# Editing a minibinder against an Acidaminococcus Fur protein

The starting design is a helical minibinder of 85 residues, modelled against a ferric uptake regulator (Fur family) from Acidaminococcus.

Target sequence: MLSPKELSEILKAKGMKITPQRLEVYRAFTGPEEHPTATEIYEKVRLQMPTLSFATIYQSLGFFCRLHLLQTIDVGDGVMRYDVEPRPHPHFRCEQCGKVFNLDFTYHKHLDQDVAKKTGFTIRCHQTYFLGTCRECQK

Starting binder: GKEEDEKEYKELLKQMKELKKSLKPNQKKVMDEVIKQYEKVEGNPMALEMAREFVELMKQEKDDESIMFALKTYLSRLNEIERKQ

Computed backbone of the complex, before any changes:
């Protein structure tokens, strides 16, 4: 996760500016362990900037995703979540409580090439997620 | 009140159907899911507010990637609302 100074330097090197709104959207992420939805980010940012529209939140999230400073994750429930760790890694969603976990497990980056070779498809990416019941919900 | 909200709900639904006409086939599929989910949460005040914002976003987005991102983001928000009901 980038500091405000690191973020500003990256944007400056790309000829871009960090606005107060964009900075506040990025600051809504407290670490790579959280996987907030756009609604959750909106609610957090509005505590600091009450007049901010959802359109501004949406546009800021898109901005960071296009720059590969965030990624969107899909864990099979139809709800888009955001991850401040832009490098692909596996996730788990508990089907009982809905909590999403990072997994300290191998991400098979060569899988895209293998699938493309066998199918002839152009592969843009893949995501890995697991479903089940977390330890807490098993009690 | 309720009657005014119901009229606005129907107007926003009409605008979504109008916006759909100019979409590409893969975008139309996602808009169909948006419309389906929007209907499931009829009467929810948050869904109505979000629909106003969504329609305005869709009028602004010009490229395919931005249009699809807007569609998927709004669909995700509707799915969140349905689960909380």
């Amino acid at each position: 996760m980038l500091s405000p100074k690191e973020l500003s330097e990256i944007l400056k090197a790309k000829g871009m500016k960090i606005t107060p709104q964009r900075l506040e959207v990025y600051r809504a992420f407290t670490g790579p362990e959280e996987h907030p939805t756009a609604t959750e980010i909106y609610e957090k940012v509005r505590l600091q900037m009450p007049t901010l529209s959802f359109a501004t939140i949406y546009q800021s999230l898109g901005f960071f995703c296009r720059l590969h400073l965030l990624q969107t994750i899909d864990v099979g429930d139809g709800v888009m979540r955001y991850d401040v760790e832009p490098r692909p890694h596996p996730h788990f969603r508990c089907e009982q409580c809905g909590k999403v976990f990072n997994l300290d497990f191998t991400y098979h980056k060569h899988l895209d090439q293998d699938v493309a070779k066998k199918t002839g498809f152009t592969i843009r990416c893949h995501q890995t997620y697991f479903l089940g019941t977390c330890r807490e919900c098993q009690k | 009140g309720k009657e005014e909200d119901e009229k606005e709900y129907k107007e926003l639904l009409k605008q979504m159907k109008e916006l759909k006409k100019s979409l590409k086939p893969n975008q139309k599929k996602v808009m169909d899911e948006v419309i389906k989910q929007y209907e499931k949460v009829e009467g929810n005040p948050m869904a109505l507010e979000m629909a106003r914002e969504f329609v305005e976003l869709m009028k602004q987005e010009k490229d395919d990637e931005s249009i699809m991102f807007a569609l998927k983001t709004y669909l995700s928000r509707l799915n969140e609302i349905e689960r909380k009901q």

The binder rests mainly on its fourth helix. Its Phe69, Ala70 and Thr73 gather around the target's Tyr58, joined by Leu57 from helix 3 and Glu61 from a loop, while its Arg77 lies against the target's Phe54. Further along, binder Glu80 hydrogen-bonds to target Thr37 and Thr39, and binder Ser76, Asn79 and Arg83 follow the target loop from Asp77 to Met80.

All structures and binding effects described here come from computation, not experiment. Each step is compared with the incumbent, the best design up to that point.

## Step 1: S76F

S76F scores far below the starting design. Binder Ser76 sits against target Val79 and Met80 and hydrogen-bonds to the Met80 backbone. The variant cannot be placed reliably, perhaps because phenylalanine lacks the hydroxyl and is too bulky to lie so close to the loop.

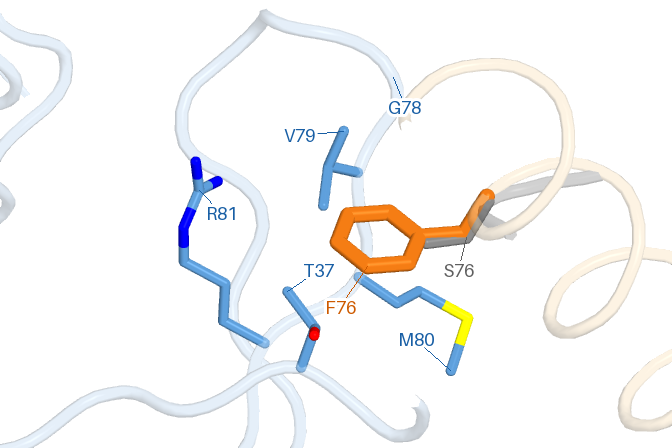
S76F laid onto the earlier pose near target Val79 and Met80, with the old side chain gray, the new one orange and target residues blue. In every panel, a dashed line is a polar contact in that particular model; a bond that most other predictions lack is treated as absent in the text.

## Step 2: T73W

T73W is computed to be strongly unfavorable. Binder Thr73 nestles against target Phe54 and Tyr58, and with tryptophan the binder's position becomes uncertain. The space beside these rings is probably too small for an indole.

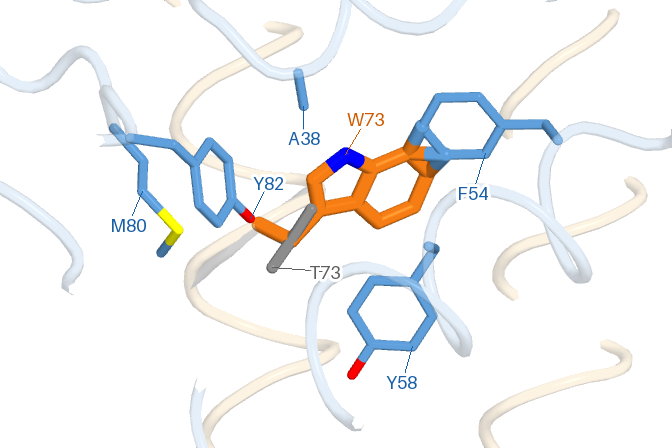
T73W beside target Phe54, Tyr58 and Met80.

## Step 3: E80L

The E80L variant is predicted to bind more tightly and becomes the incumbent. Binder Leu80 gives up the hydrogen bonds to target Thr37 and Thr39 but still touches Thr37 and Val79. Removing a negative charge near target Glu40 may outweigh the lost bonds. Elsewhere, binder Tyr74 reaches target Phe54, and binder Arg77 loses its bond to target Thr39.

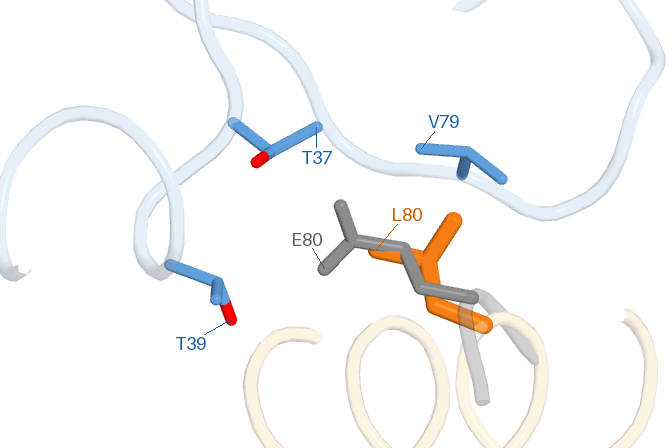
E80L beside target Thr37, Thr39 and Val79.

## Step 4: F69R + L80D

F69R + L80D scores far below the incumbent. Binder Phe69 covers a largely nonpolar patch formed by target Tyr58, Gly62, Met80 and Tyr82, and binder Leu80 leans on target Thr37 and Val79. Both become charged, and no dependable complex emerges. Either edit could be responsible.

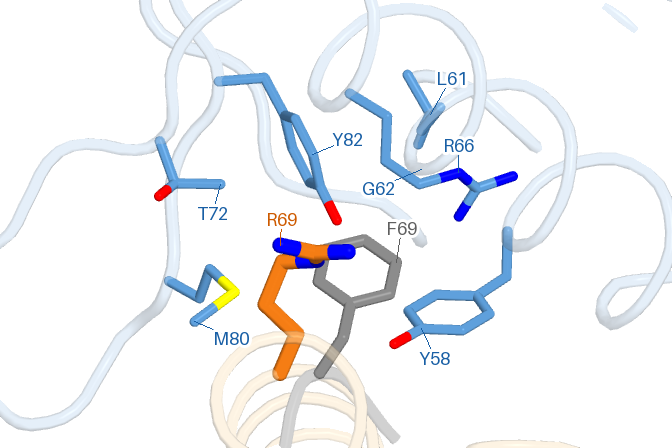
F69R among target Tyr58, Gly62, Met80 and Tyr82.

## Step 5: R77M

R77M is predicted to weaken binding greatly. Binder Arg77 lies against target Phe54, whereas the methionine only grazes target Thr39. Binder Met50 and Glu53 move onto Phe54, while binder Tyr74 leaves it and binder Phe69 leaves target Met80. This suggests a shifted interface in which the methionine finds little to hold.

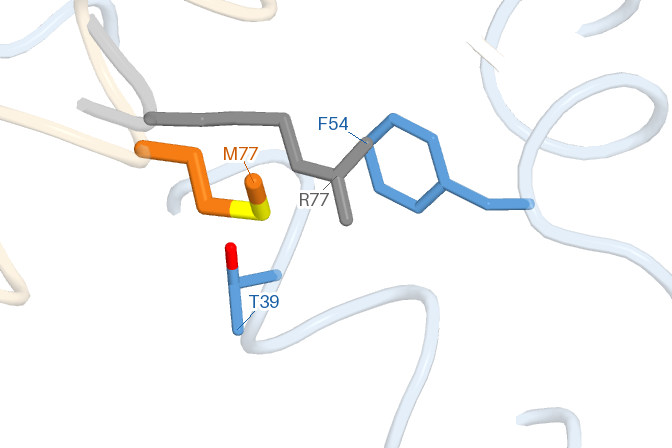
R77M near target Thr39 and Phe54.

## Step 6: F69P

F69P is computed to be highly unfavorable. The binder's ring over target Tyr58, Gly62, Met80 and Tyr82 is gone, and the resulting pose is unreliable. Proline covers much less surface and probably also distorts helix 4.

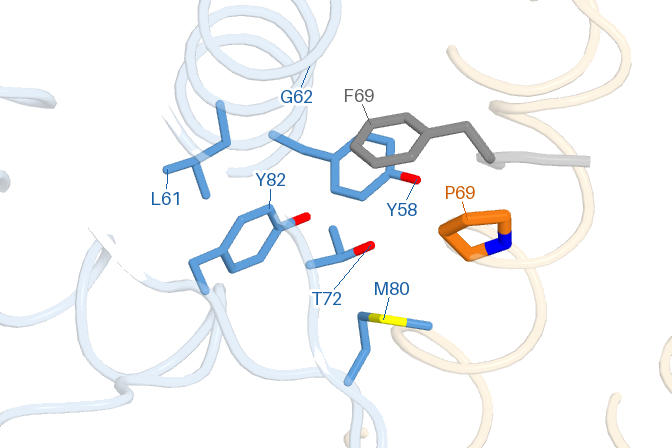
F69P near target Tyr58, Gly62 and Met80.

## Step 7: A70R

A70R falls far below the incumbent in score. Binder Ala70 lies close enough to target Tyr58 to hydrogen-bond to it through the backbone. Arginine leaves the binding mode unresolved, possibly because a long, charged side chain fits poorly beside that ring.

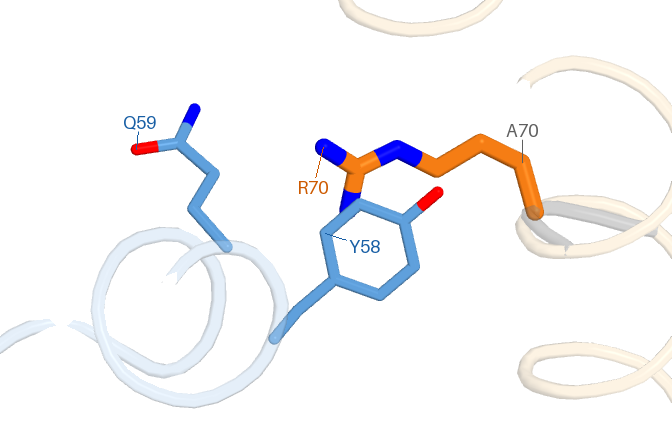
A70R laid onto the earlier pose beside target Tyr58 and Gln59.

## Step 8: E53K + R83E

With E53K + R83E, predicted binding is much weaker. Binder Glu53 only brushes target Phe54, while binder Arg83 forms a salt bridge with target Asp77 and bonds to its backbone. The variant has no trustworthy placement. Glu83 would face a like charge, a plausible cause, though the two reversals are not tested separately.

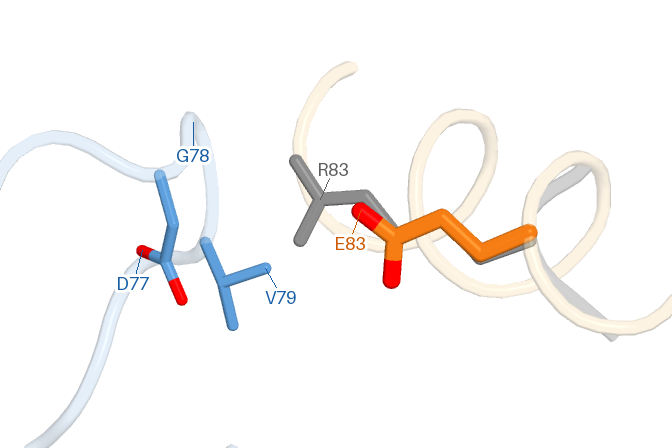
R83E laid onto the earlier pose near target Asp77, Gly78 and Val79.

## Step 9: T73V

T73V scores about level with the incumbent and is not carried forward. Binder Val73 keeps threonine's contacts with target Phe54 and Tyr58 and adds Met80. The two side chains have similar shapes, so, given the tryptophan result, size appears to matter more here than the hydroxyl.

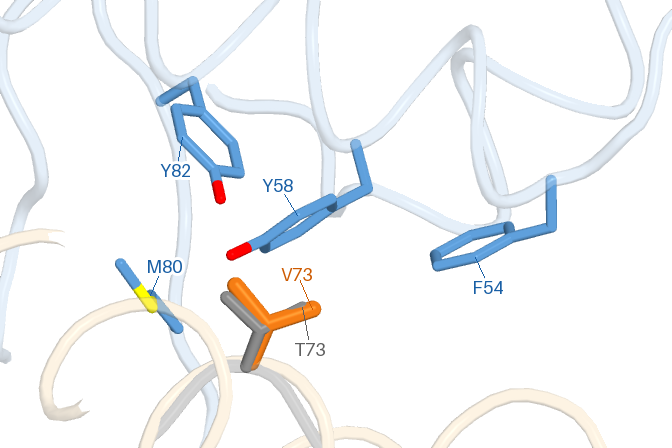
T73V beside target Phe54, Tyr58 and Met80.

## Step 10: L80A + R83W

L80A + R83W is computed to be very unfavorable. The binder loses the contact of Leu80 with target Thr37 and Val79, and the salt bridge from Arg83 to target Asp77. Neither replacement keeps a steady hold, so the end of helix 4 seems to come loose, although binder Arg77 regains its bond to target Thr39.

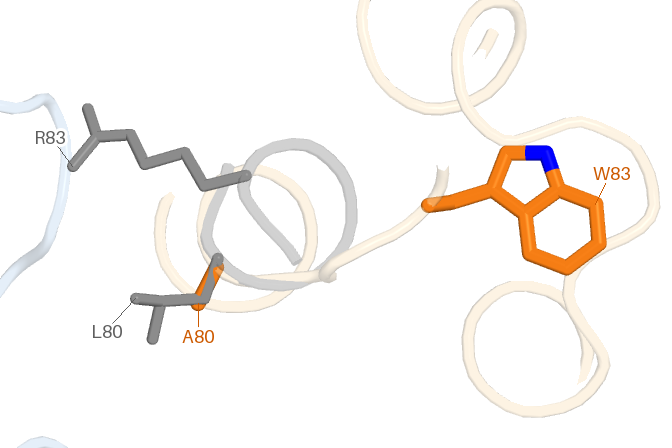
L80A + R83W with the old binder laid onto the new pose and no target residue near enough to draw.

## Step 11: K72A + R77Q

The K72A + R77Q variant scores well below the incumbent, by a large margin. Binder Lys72 has only slight contact with target Met80, and binder Arg77 rests against target Phe54. Shortening both leaves the pose in doubt. Glutamine may cover Phe54 less well, but its effect cannot be separated from that of Ala72.

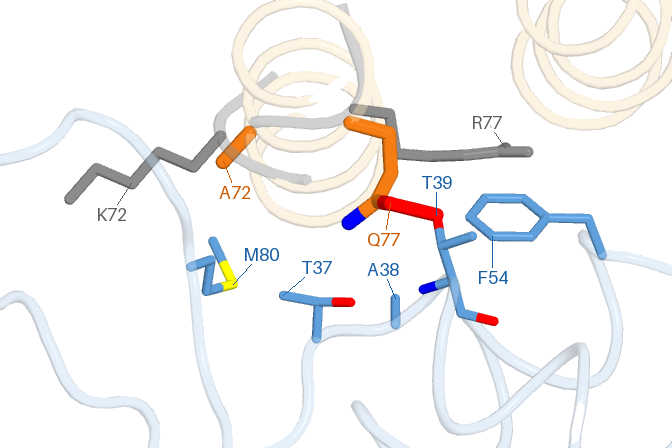
K72A + R77Q near target Thr39, Phe54 and Met80.

## Step 12: A70L + L80E

A70L + L80E is computed to be favorable, and both edits enter the incumbent. Binder Leu70 sets its side chain against target Tyr58, where alanine offered a backbone hydrogen bond. The restored binder Glu80 again bonds to target Thr37 and Thr39, and binder Leu57 touches target Ala55.

This design differs from the start only by A70L, yet it outscores a design that had already beaten the start. That points to a real contribution from leucine in the model, probably through nonpolar contact with the tyrosine ring.

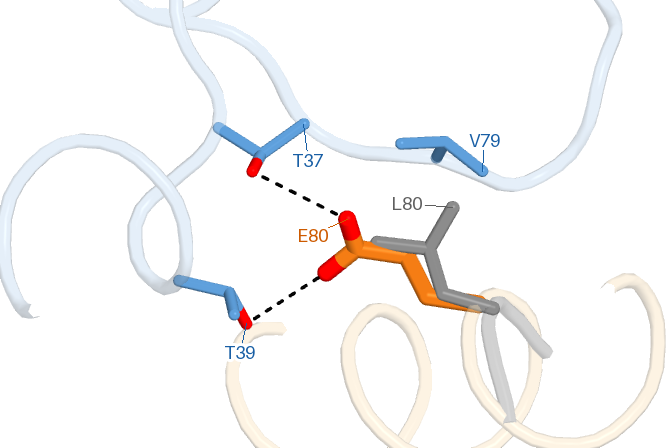
L80E beside target Thr37, Thr39 and Val79.

## Step 13: L70N + R77K

L70N + R77K is predicted to bind far more weakly. Binder Leu70 and Arg77 cover target Tyr58 and Phe54 respectively, and replacing both yields no credible pose. Polar asparagine may be a poor partner for the ring, but lysine could share the blame despite keeping arginine's charge.

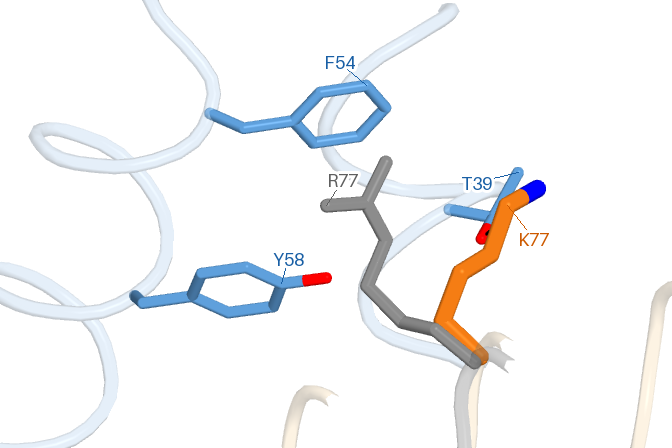
R77K near target Thr39, Phe54 and Tyr58.

## Step 14: V34T + R77M

V34T + R77M scores above the incumbent and replaces it. Binder position 34, in helix 2, makes no lasting target contact as either valine or threonine. Binder Met77 now settles among target Ala38, Thr39, Tyr42 and Phe54, where arginine touched only Phe54. Binder Met50 also reaches Tyr42 and Phe54.

A flexible, nonpolar side chain plausibly suits this recess, yet R77M alone fared badly in step 5. The binder now has Leu70, Glu80 and Thr34, so methionine's value seems to depend on its background, and neither edit can take sole credit.

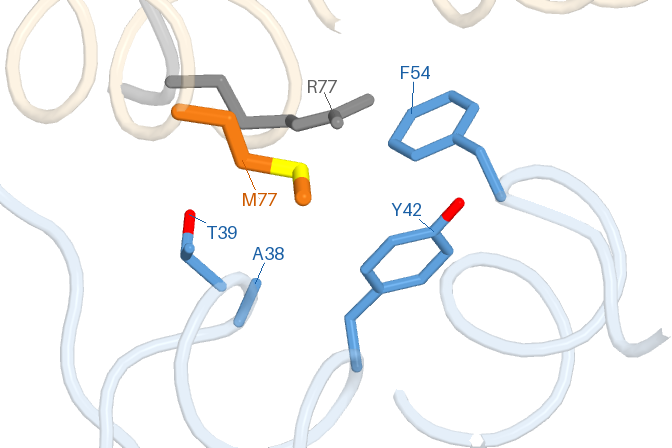
R77M among target Ala38, Thr39, Tyr42 and Phe54.

## Step 15: L57R + E61W

For L57R + E61W, the computed effect is strongly unfavorable. Binder Leu57 spans target Phe54, Ala55 and Tyr58, but arginine retains only Ala55. Binder Trp61 loses glutamate's hydrogen bond to target Tyr58 and finds no steady substitute. Both edits strip contacts from that tyrosine, and binder Tyr74 moving onto it apparently does not compensate.

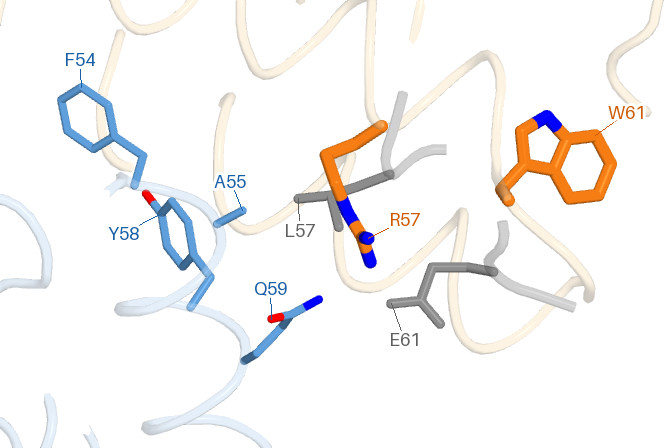
L57R + E61W near target Phe54, Ala55 and Tyr58.

## Step 16: M50E

M50E scores much lower than the incumbent. Binder Met50 touches target Tyr42 and Phe54, while glutamate keeps only Phe54. Binder Glu61 and Ser66 also lose their hydrogen bonds to target Tyr58. A charge may be costly at this spot between aromatic rings, disturbing the neighboring contacts.

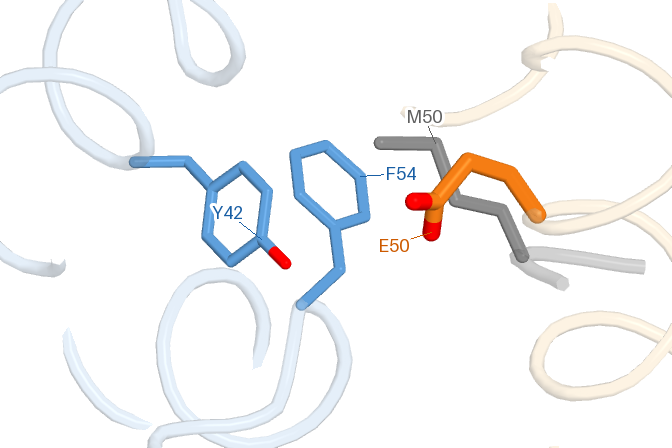
M50E near target Tyr42 and Phe54.

## Step 17: F69Q

The F69Q variant is predicted to bind more weakly. Binder Phe69 covers target Tyr58, Leu61, Gly62, Met80 and Tyr82, whereas glutamine merely skims Tyr58, Thr72 and Met80. Binder Glu61 also loses its bond to target Tyr58. Together with the proline and arginine variants, this suggests that the patch needs a large nonpolar side chain.

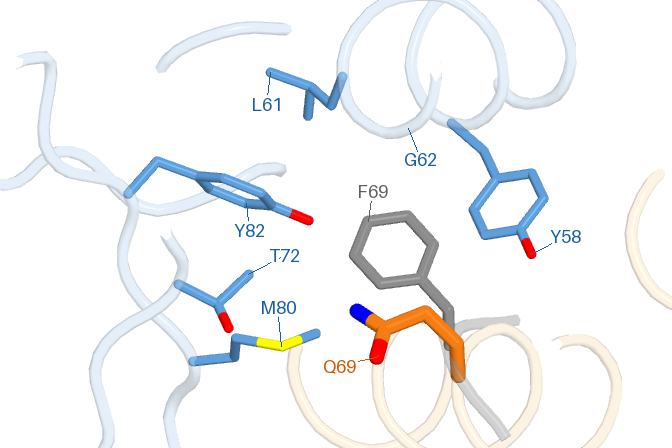
F69Q near target Tyr58, Leu61, Met80 and Tyr82.

## Step 18: D63E

D63E is computed to be favorable and is carried forward. Binder position 63 lies in a loop and has no steady target contact before or after, so direct contacts do not explain the gain. Elsewhere, binder Tyr74 meets target Tyr58 and bonds to the backbone of target Ala55, and binder Met46 reaches target Phe54. Binder Met50 leaves target Tyr42, and binder Leu57 leaves Phe54.

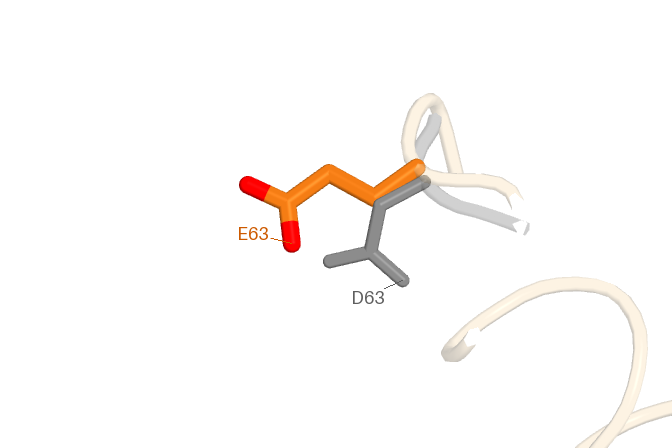
D63E, with no target residue close enough to be drawn.

## Step 19: S66K

S66K leaves predicted binding essentially unchanged, so the incumbent stays. Binder Ser66 hardly reaches target Tyr58. Lysine makes a backbone hydrogen bond to it and touches target Arg66, but this brings like charges together, which may cancel the benefit.

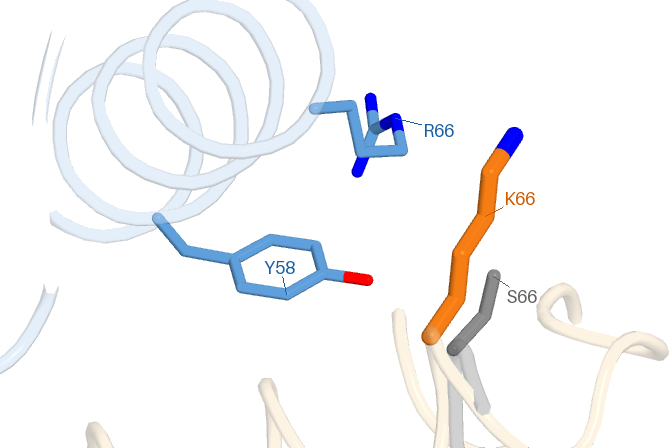
S66K beside target Tyr58 and Arg66.

## The final design: V34T + D63E + A70L + R77M

The best design is the incumbent from step 18. It scores far above the start, and its interface is predicted with confidence.

Final binder: GKEEDEKEYKELLKQMKELKKSLKPNQKKVMDETIKQYEKVEGNPMALEMAREFVELMKQEKEDESIMFLLKTYLSMLNEIERKQ

Helix 4 still runs from target Tyr58 to the Asp77 loop, with binder Lys84 forming a salt bridge to target Glu43. From helix 3, binder Met46, Glu49, Met50 and Glu53 surround target Phe54.

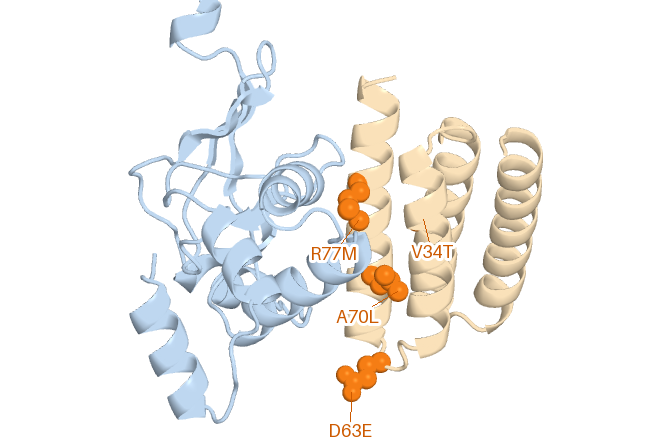
The final complex, with the target pale blue, the binder pale orange and side chains that differ from the start as orange spheres.

## What this target wants from a binder

The predictions favor nonpolar cover for the target's Tyr58 and Phe54. On the binder, that means a large ring at 69, leucine at 70 and a compact threonine or valine at 73. They also favor keeping Met50, and Leu57 together with the hydrogen-bonding Glu61. Methionine at 77 suits the recess beside target Phe54 only in some backgrounds.

Along the target's Asp77 to Met80 loop, the predictions favor a small hydrogen-bonding residue at binder position 76 and arginine at 83. Binder position 80 can be glutamate or leucine, both of which reach target Thr37 and Val79. Glutamate at binder position 63 is also favored, without any steady contact.

The predictions disfavor bulky rings at binder positions 73 and 76, proline or a polar residue at 69, arginine at 70 and glutamate at 50. Acidic or bulky replacements for binder Arg83 also look risky, though they were only tried alongside other edits.